Scientist: The target is an HMA domain-containing protein from Pentapetalae, possibly just one domain of it: MANVVELKVGLHCDECIKKILRAIKKIEDIETYDIDKQLSKVTVTGNVTTEEVIKVIHKVGKQASNWGQQEPSADNCYSYSV

The starting antibody Fv, with heavy (HC) and light (LC) chains each numbered sequentially, is: VH: EVQLVESGGGLVQPGGSLRLSCAASGFTIRTNEMSWVRQAPGKGLEWVANIYPPPDVTYYLDSLKGRFTISRDNAKNSLYLQMNSLRAEDTAVYYCARQPFPGKNEPGPWGQGTLVTVSS VL: DIQMTQSPSSLSASVGDRVTITCRASQGVDDDLAWYQQKPGKAPKLLLYAADRLGSGVPSRFSGSGSGTDFTLTISSLQPEDFATYYCQQSYSTPETFGQGTKVEIK

Backbone model:
């Protein structure tokens, strides 16, 4: 059973993108994902819930909200090197 | 049947250019992380570059930035590596591979590799 | 960048031996670690992914453990076809670096 989770997430810098990619890697039952920088939109498809995806995004220091129904997140990109 | 087939390797002089191709079948490269990995003769594996699903974010081994460009053509279901300003140390077998992304999916496949020799 | 250090660089063992290879990451990589087997002239072959998950078609004598920075590949009873070079690779963060390899040779 696959669900589509669509989220609003700040995607305005390279470190923001790296954090999202790292978060997506934590999701065991993911099938596909998509990142749209223009819309600040992250889409995840798989046996996942919106709560699960938001939780892993929070763990990498990003805010996320449901697409189309909530205010855009007011995140700052983190400027770290590792 | 999931396969990757590399092509485009060969002999090239230092300072030259070469474009490697990797044809994918049995899966869609647009929705997968794809990478190039190389192995110099008698040496270990070295990660070269990757490209994520759209917006096609790419990353490179620092020493290769500005000389190598990874790209894909979704219509041809193919991955490319453009290699410019080649040096002798770039001599290696180049593999393309599907990486374990998104999620914790099983990685693979790898291609069988294509040899690039940079020599006078 | 995250450096991956394998130990030992090489080892000699007999058929039937238990073989252990370690891989240490310079920073935490969670369980985003794969083990590959490579024989001369061949592409690497996946053994394990996500630290401890067996790849498709891989014999159960191969097992993996670890998370964070310290990982182990174990071959419970070495077979003649297991003489090869083994690599770990982290996929936690780009660049997705490999260990330097461990060559397993026949004693």
């Amino acid at each position: 059973m696959a669900n589509v989770v669509e989220l609003k997430v700040g995607l305005h810098c390279d470190e923001c993108i790296k954090k999202i990619l790292r978060a997506i890697k934590k999701i065991e039952d993911i099938e596909t994902y998509d990142i749209d920088k223009q819309l600040s939109k992250v889409t995840v498809t798989g046996n996942v819930t919106t709560e699960e995806v938001i939780k892993v995004i929070h763990k990498v220091g990003k805010q996320a909200s449901n697409w189309g129904q909530q205010e855009p997140s007011a995140d700052n990109c983190y400027s770290y090197s590792v | 049947e999931v396969q990757l087939v590399e092509s485009g390797g060969g002999l090239v002089q230092p300072g030259g250019s070469l474009r490697l191709s990797c044809a994918a079948s049995g899966f869609t490269i647009r929705t997968n992380e794809m990478s190039w990995v190389r192995q110099a003769p008698g040496k270990g594996l070295e990660w070269v570059a990757n490209i994520y699903p759209p917006p096609d974010v790419t990353y490179y081994l620092d020493s290769l930035k500005g000389r190598f460009t990874i790209s894909r053509d979704n219509a041809k279901n193919s991955l490319y590596l453009q290699m410019n300003s080649l040096r002798a140390e770039d001599t290696a077998v180049y593999y393309c591979a599907r990486q374990p992304f998104p999620g914790k999916n099983e990685p693979g496949p790898w291609g069988q590799g294509t040899l690039v020799t940079v020599s006078s | 960048d995250i450096q991956m250090t394998q130990s030992p660089s090489s080892l000699s063992a007999s058929v039937g031996d238990r073989v252990t290879i370690t891989c240490r990451a310079s920073q935490g990589v969670d369980d985003d670690l794969a083990w590959y087997q490579q024989k001369p002239g061949k592409a690497p072959k996946l053994l394990l992914y996500a630290a401890d998950r067996l790849g498709s078609g891989v014999p159960s004598r191969f097992s993996g453990s670890g998370s964070g920075t310290d990982f182990t590949l174990t071959i419970s009873s070495l077979q003649p076809e297991d003489f090869a070079t083994y690599y770990c690779q982290q996929s936690y963060s780009t660049p997705e670096t490999f260990g330097q390899g461990t060559k397993v040779e026949i004693k």

Every structure and outcome we discuss is a computational prediction, not a measurement.

What does HC F101→L + LC P95→E do in the first round?

Colleague: HC F101, in CDR-H3, rests against target L21, I24, K25 and Y33, while LC P95, in CDR-L3, has no lasting contact. The predicted effect is positive, and this becomes the working design. The pose shifts, with the leucine on target I30 and Y33 and the LC glutamate still unengaged. LC D31 gains a salt bridge to target K26, LC D32 adds one to target R22, and LC D30 switches from the former to the latter. A smaller side chain may allow this better charge pairing, though neither change is tested alone.

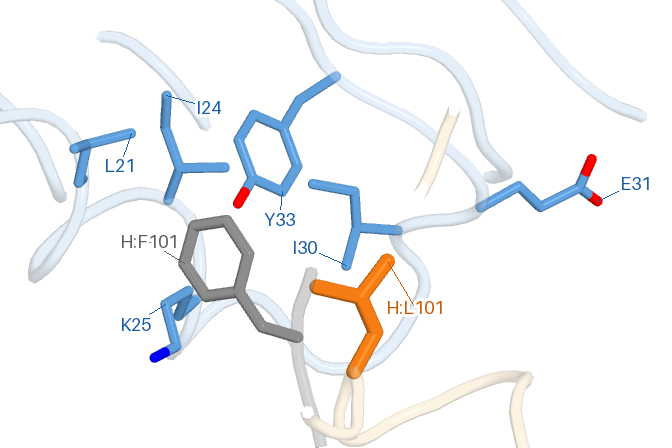
HC F101→L near target L21, K25, I30 and Y33, with the old side chain gray, the new one orange and target residues blue. Each close-up shows one of several predicted models, with close polar atoms joined by dashes; a bond that most other predictions lack is treated as absent in the text.

Scientist: What about HC E33→L + HC Y52→D?

Colleague: HC E33, in CDR-H1, forms a salt bridge with target K25. HC Y52, in CDR-H2, hydrogen-bonds to target K18 and lies against target L21 and Y33. The pair is far inferior by the score, and no reliable pose emerges. Losing a charge pair and a broad packing surface together probably costs too much.

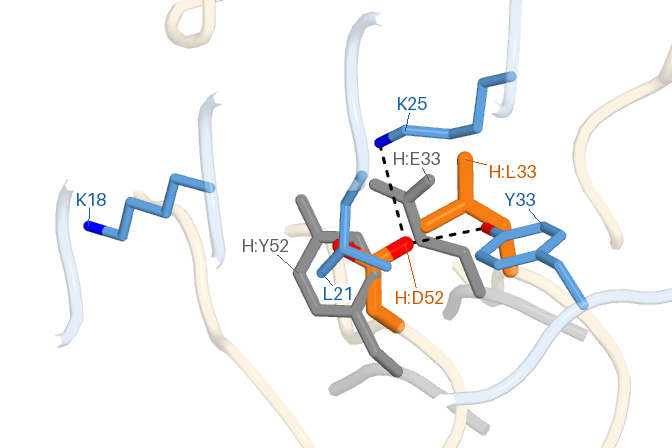
HC Y52→D + HC E33→L beside target K18, L21, K25 and Y33.

Scientist: And HC T31→S + HC Y52→R?

Colleague: HC T31, in CDR-H1, only grazes target T32, and the tyrosine has the same contacts as before. The predicted effect is strongly negative, with the binder's placement uncertain. Arginine would bring positive charge toward a lysine-rich target helix, making it the likelier culprit.

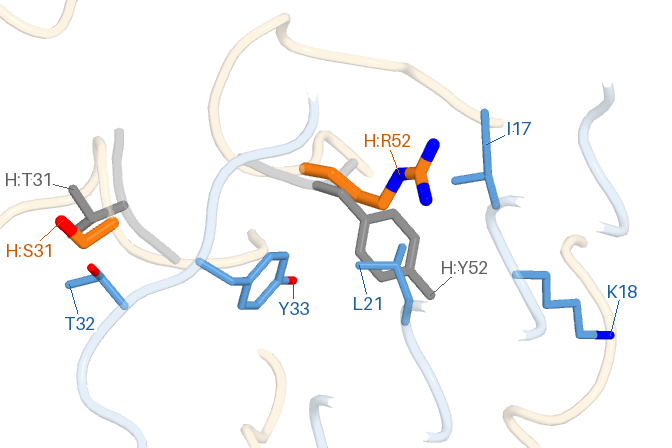
HC Y52→R + HC T31→S with target K18, L21, T32 and Y33.

Scientist: Suppose the round is HC Y52→R + LC S93→I.

Colleague: The tyrosine's hydrogen-bond partner, target K18, is also brushed by LC S93 in CDR-L3. By the score this is far inferior, again without a dependable pose. The arginine is common to both rounds, which strengthens the case for charge repulsion.

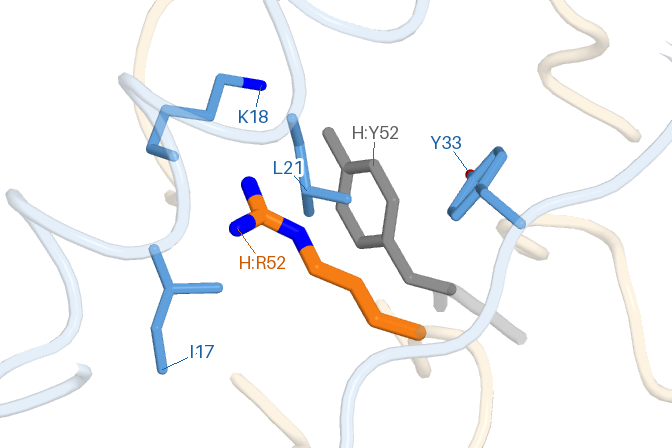
HC Y52→R near target I17, K18, L21 and Y33.

Scientist: How does HC Y59→Q fare?

Colleague: This CDR-H2 tyrosine lies along target D14, K18 and L21 and hydrogen-bonds to the backbone of the first two. The predicted effect is negative. Glutamine holds only target K18, and the links from LC D30 to target R22 and LC S91 to target K18 disappear. The ring probably covers the helix more fully than a slim amide can.

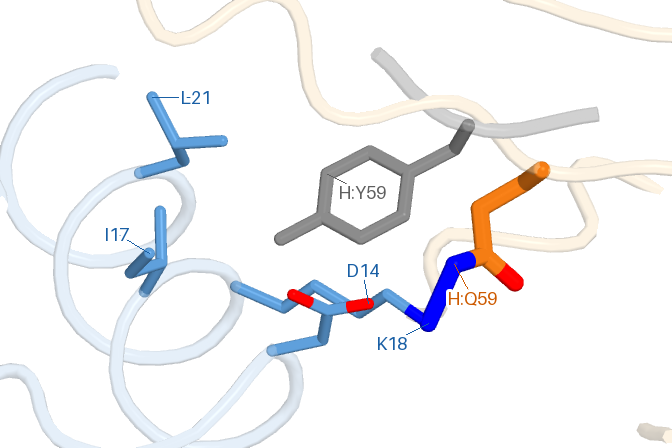
HC Y59→Q beside target D14, I17, K18 and L21.

Scientist: And HC V57→A?

Colleague: The valine, also in CDR-H2, sits against target I17 and K37. The variant is inferior by the score. Alanine hardly reaches target I17, and a new backbone hydrogen bond from LC S93 to target K18 does not compensate. Hydrophobic bulk seems to matter here.

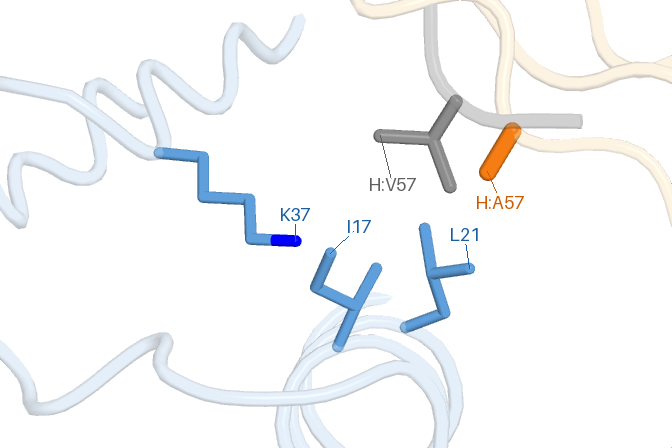
HC V57→A near target I17, L21 and K37.

Scientist: What happens with LC D32→N + LC Y92→G?

Colleague: LC D32, in CDR-L1, forms salt bridges with target R22 and K26, and LC Y92, in CDR-L3, leans on that same arginine. Their predicted effect is negative. Asparagine still touches target R22 and hydrogen-bonds to target K26, but LC D30 loses its salt bridge. The glycine and its neighbours gain backbone hydrogen bonds, which apparently cannot replace the lost charge pairing and ring packing.

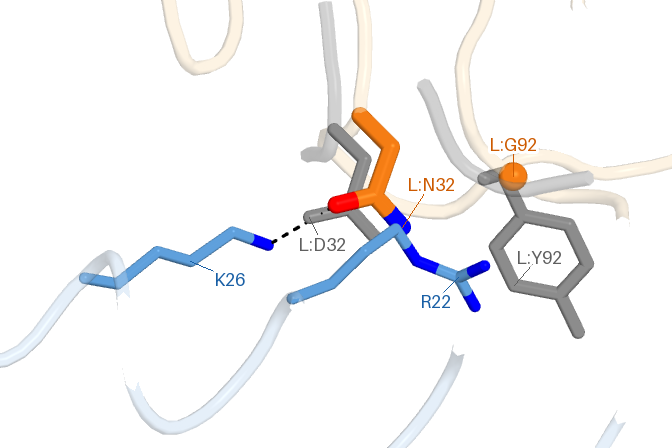
LC D32→N + LC Y92→G with target R22 and K26.

Scientist: What about HC D56→G?

Colleague: That CDR-H2 aspartate has no persistent contact with the target. The change is superior by the score and joins the working design. Glycine makes no steady contact either, but HC T31 now settles against target T32, and the LC Y92 backbone hydrogen-bonds to target R22. Local contacts do not explain the gain; perhaps glycine lets the loop relax.

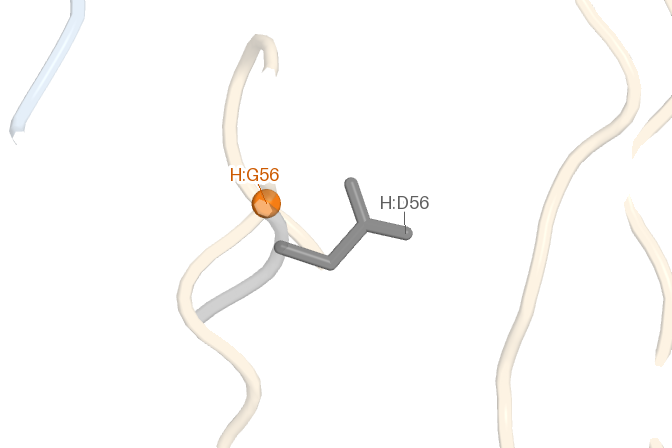
HC D56→G, with no target residue near enough to draw.

Scientist: Then HC T31→R + LC D31→T?

Colleague: The HC threonine rests on target T32, and LC D31, in CDR-L1, pairs with target K26. The predicted effect is large and negative. Arginine keeps the contact with target T32, but the new threonine scarcely meets target K26, which LC D30 picks up. The lost salt bridge may contribute, though the contacts hardly explain so large a drop.

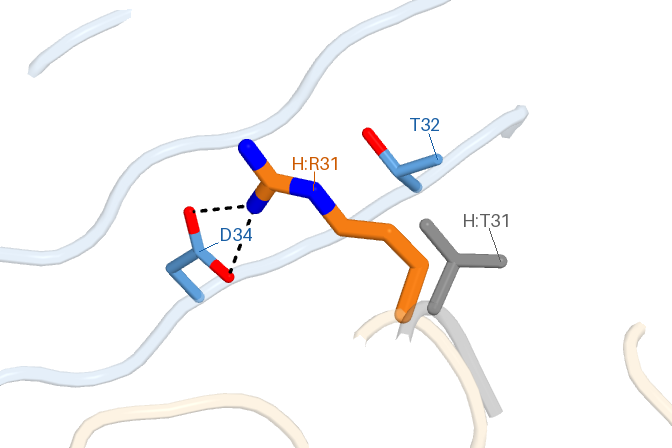
HC T31→R near target T32 and D34.

Scientist: How about HC G103→W + LC D32→Y?

Colleague: HC G103, in CDR-H3, makes a backbone-to-backbone hydrogen bond with target K25, and LC D32 bridges target R22 and K26. This combination is far inferior by the score. Tryptophan spreads over target I24, K25, E28, I30 and Y33, while the tyrosine lies on both basic residues and hydrogen-bonds to the target R22 backbone. HC Y52, Y59 and L101 each lose a contact. The added bulk probably disturbs the fit while sacrificing salt bridges.

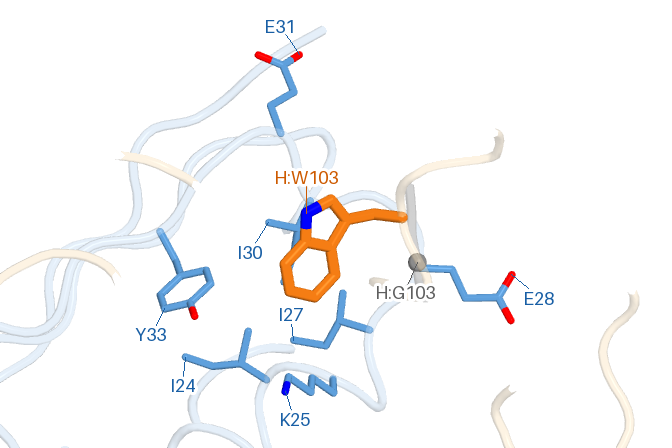
HC G103→W among target I24, K25, E28, I30 and Y33.

Scientist: What does HC Y52→M do alone?

Colleague: The tyrosine still hydrogen-bonds to target K18 and covers target L21 and Y33. The predicted effect is strongly negative, and no trustworthy pose results. Methionine is hydrophobic but a poor hydrogen-bonder, so this position probably needs a suitable polar group as well as packing.

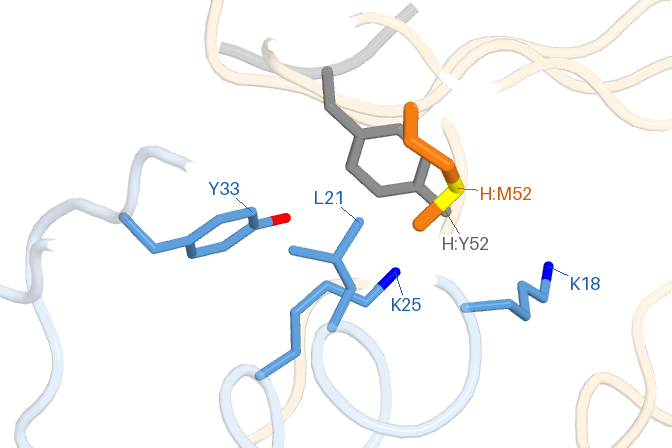
HC Y52→M beside target K18, L21, K25 and Y33.

Scientist: And HC E33→L + HC K104→H?

Colleague: The glutamate pairs with target K25, and HC K104, in CDR-H3, lies against target I30 and E31. By the score the result is far inferior, with the pose unresolved. Both rounds with HC E33→L behave this way, pointing to that salt bridge, although neither isolates it.

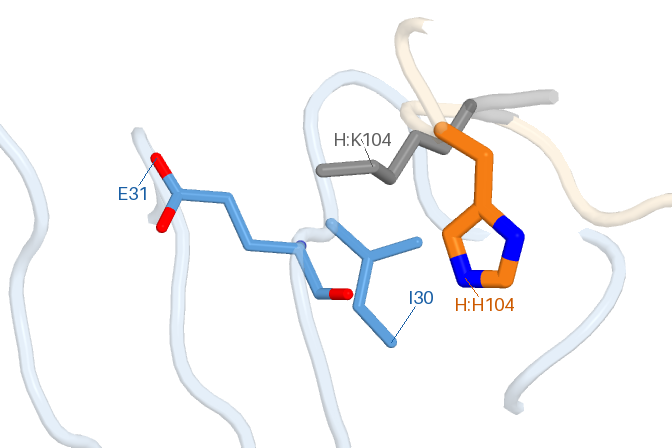
HC K104→H near target I30 and E31.

Scientist: What comes of LC D30→E + LC S93→P?

Colleague: LC D30, in CDR-L1, has a salt bridge to target R22, and LC S93 just skims target K18. The predicted effect is heavily negative. Glutamate reaches both target R22 and K26, while proline meets target R22 and makes a backbone hydrogen bond to target K25. However, HC E33 loses target K25, and HC Y52 leaves target K18 and Y33 for that lysine. The local gains seem to come at the heavy chain's expense.

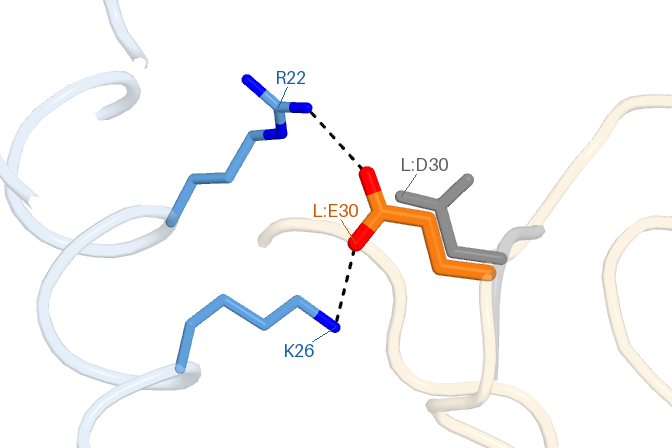
LC D30→E with target R22 and K26, the old binder overlaid on the new pose.

Scientist: And HC V57→A + LC D30→G?

Colleague: The valine touches target I17, and the aspartate pairs with target R22. The variant is far inferior by the score and has no convincing pose. The alanine already hurt on its own in an earlier working design, and removing a salt bridge plausibly compounds the loss.

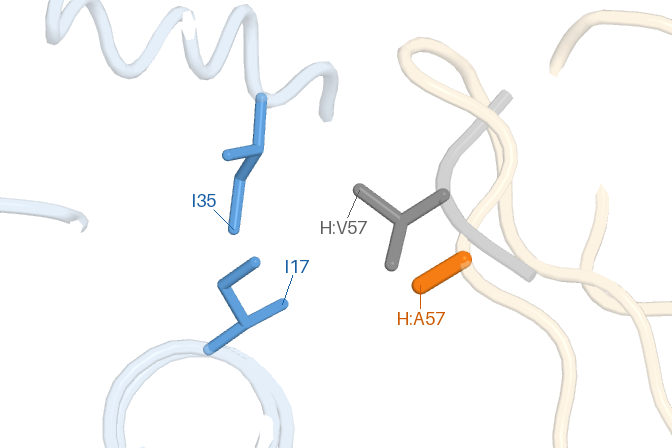
HC V57→A near target I17 and I35.

Scientist: What about HC Y52→E + HC P55→N?

Colleague: The tyrosine contacts target K18, L21 and Y33, while HC P55, in the same loop, rests on target I35 and D36. The predicted effect is positive, so both changes enter the working design. Glutamate stays against target L21, forms a salt bridge with target K25 and hydrogen-bonds to target Y33. Asparagine only brushes target I35, but HC P53 gains a backbone-to-backbone hydrogen bond to it, and HC P54 meets target D34. HC Y59 loses its hydrogen bonds to the target backbone.

Glutamate may combine a suitable charge with more reach than aspartate, and removing the proline may help the loop approach the target's strand. The credit cannot be divided, and the earlier aspartate came with HC E33→L.

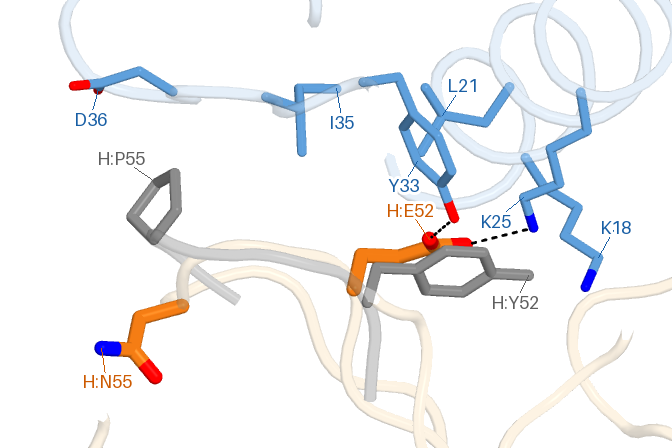
HC Y52→E + HC P55→N with target L21, K25, Y33, I35 and D36.

Scientist: How does LC S91→Y + LC Y92→A compare?

Colleague: In CDR-L3, the LC S91 backbone hydrogen-bonds to target K18, and LC Y92 holds target R22 through packing and a backbone hydrogen bond. The pair is inferior by the score. The new tyrosine barely reaches target K18, and alanine keeps only the packing. HC G103 also loses its backbone bonds to target K25 and D29, so relocating the ring probably unsettles both chains.

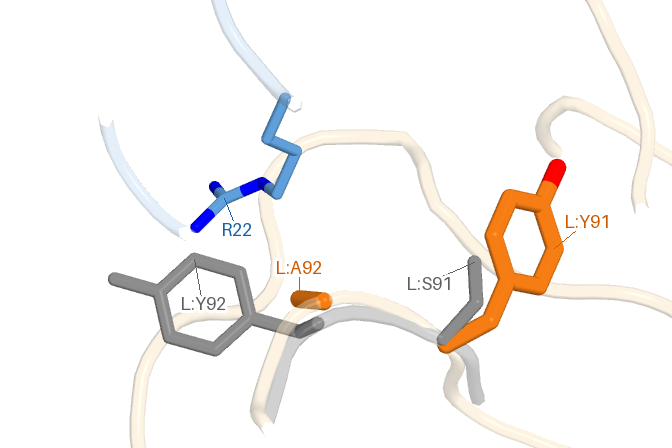
LC Y92→A + LC S91→Y near target R22.

Scientist: And HC E52→M + HC L101→D?

Colleague: The glutamate engages target L21, K25 and Y33, and the leucine nestles against target K25, I30 and Y33. Here the predicted effect is strongly negative. The pose moves, leaving methionine on target K18 and L21 and aspartate only grazing target K25. HC P53 loses its hold on target D34 and I35. Each change looks mismatched, one removing a charge partner and the other bringing charge to a hydrophobic patch.

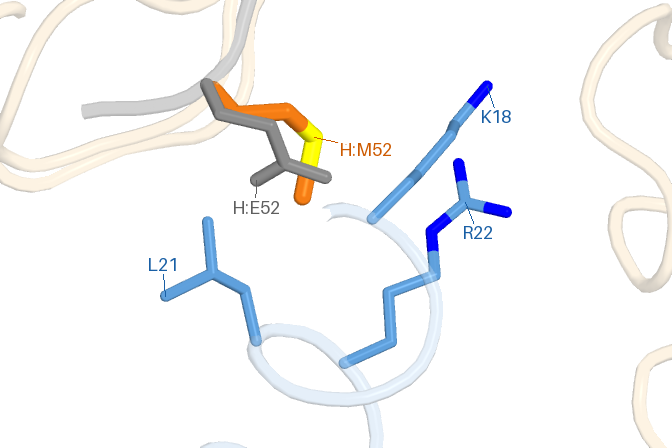
HC E52→M with target K18, L21 and R22, the old binder overlaid on the new pose.

Scientist: What about HC E33→P + LC Y92→R?

Colleague: The glutamate pairs with target K25, and the tyrosine lies on target R22. The result is far inferior by the score. Proline makes only glancing contact with target K25 and Y33, and the new arginine sits against the like-charged target R22. HC P53 and L101 lose contacts too. A lost attraction and an added repulsion probably both contribute.

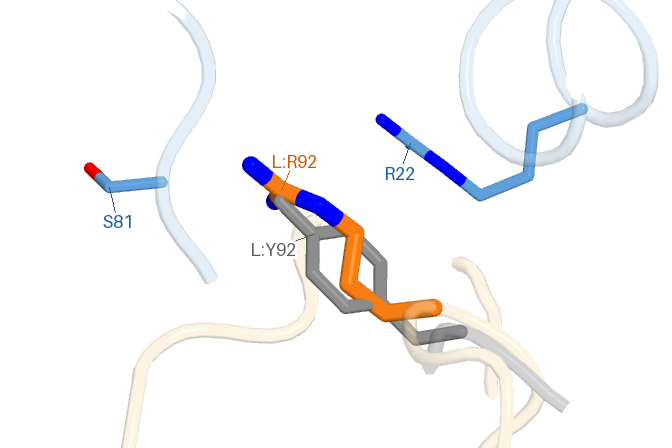
LC Y92→R with target R22 and S81.

Scientist: Which design is best overall?

Colleague: The one carrying HC Y52→E + HC P55→N + HC D56→G + HC F101→L + LC P95→E. It is far superior to the start by the score, and its interface is predicted with confidence: VH: EVQLVESGGGLVQPGGSLRLSCAASGFTIRTNEMSWVRQAPGKGLEWVANIEPPNGVTYYLDSLKGRFTISRDNAKNSLYLQMNSLRAEDTAVYYCARQPLPGKNEPGPWGQGTLVTVSS VL: DIQMTQSPSSLSASVGDRVTITCRASQGVDDDLAWYQQKPGKAPKLLLYAADRLGSGVPSRFSGSGSGTDFTLTISSLQPEDFATYYCQQSYSTEETFGQGTKVEIK

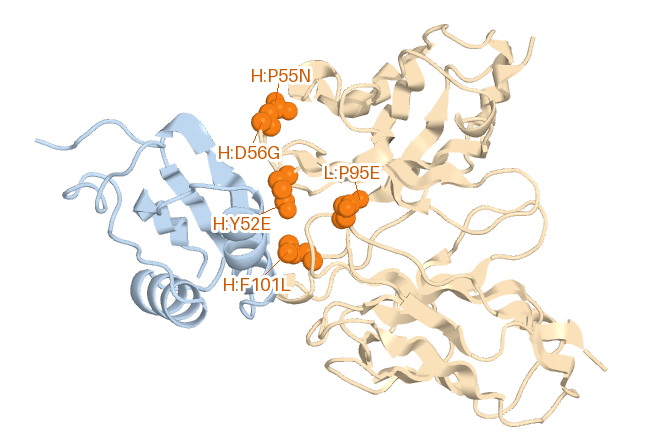
The final complex, with the target pale blue, the binder pale orange and side chains that differ from the start as orange spheres.

Scientist: So what does this target want from a binder?

Colleague: The predictions favor acidic side chains facing its basic helix: HC E33 and E52 at target K25, LC D31 and D32 at target K26, with the latter also reaching target R22, and LC E96 at target K18. Basic HC R30 suits target D34 on the strand.

They also favor fitted packing, with HC V57 on target I17 and I35, HC L101 on target I30 and Y33, and tyrosines at HC 59 and LC 92 against the helix. Backbone hydrogen bonds from HC P53 and G103 complete the modelled interface, and glycine is preferred over aspartate at HC 56.

They disfavor methionine at HC 52 and trimming HC V57 or Y59. With less certainty, because these changes come in pairs, they argue against removing the acidic partners, arginine at HC 52 or LC 92, charge at HC 101 and bulk at HC 103.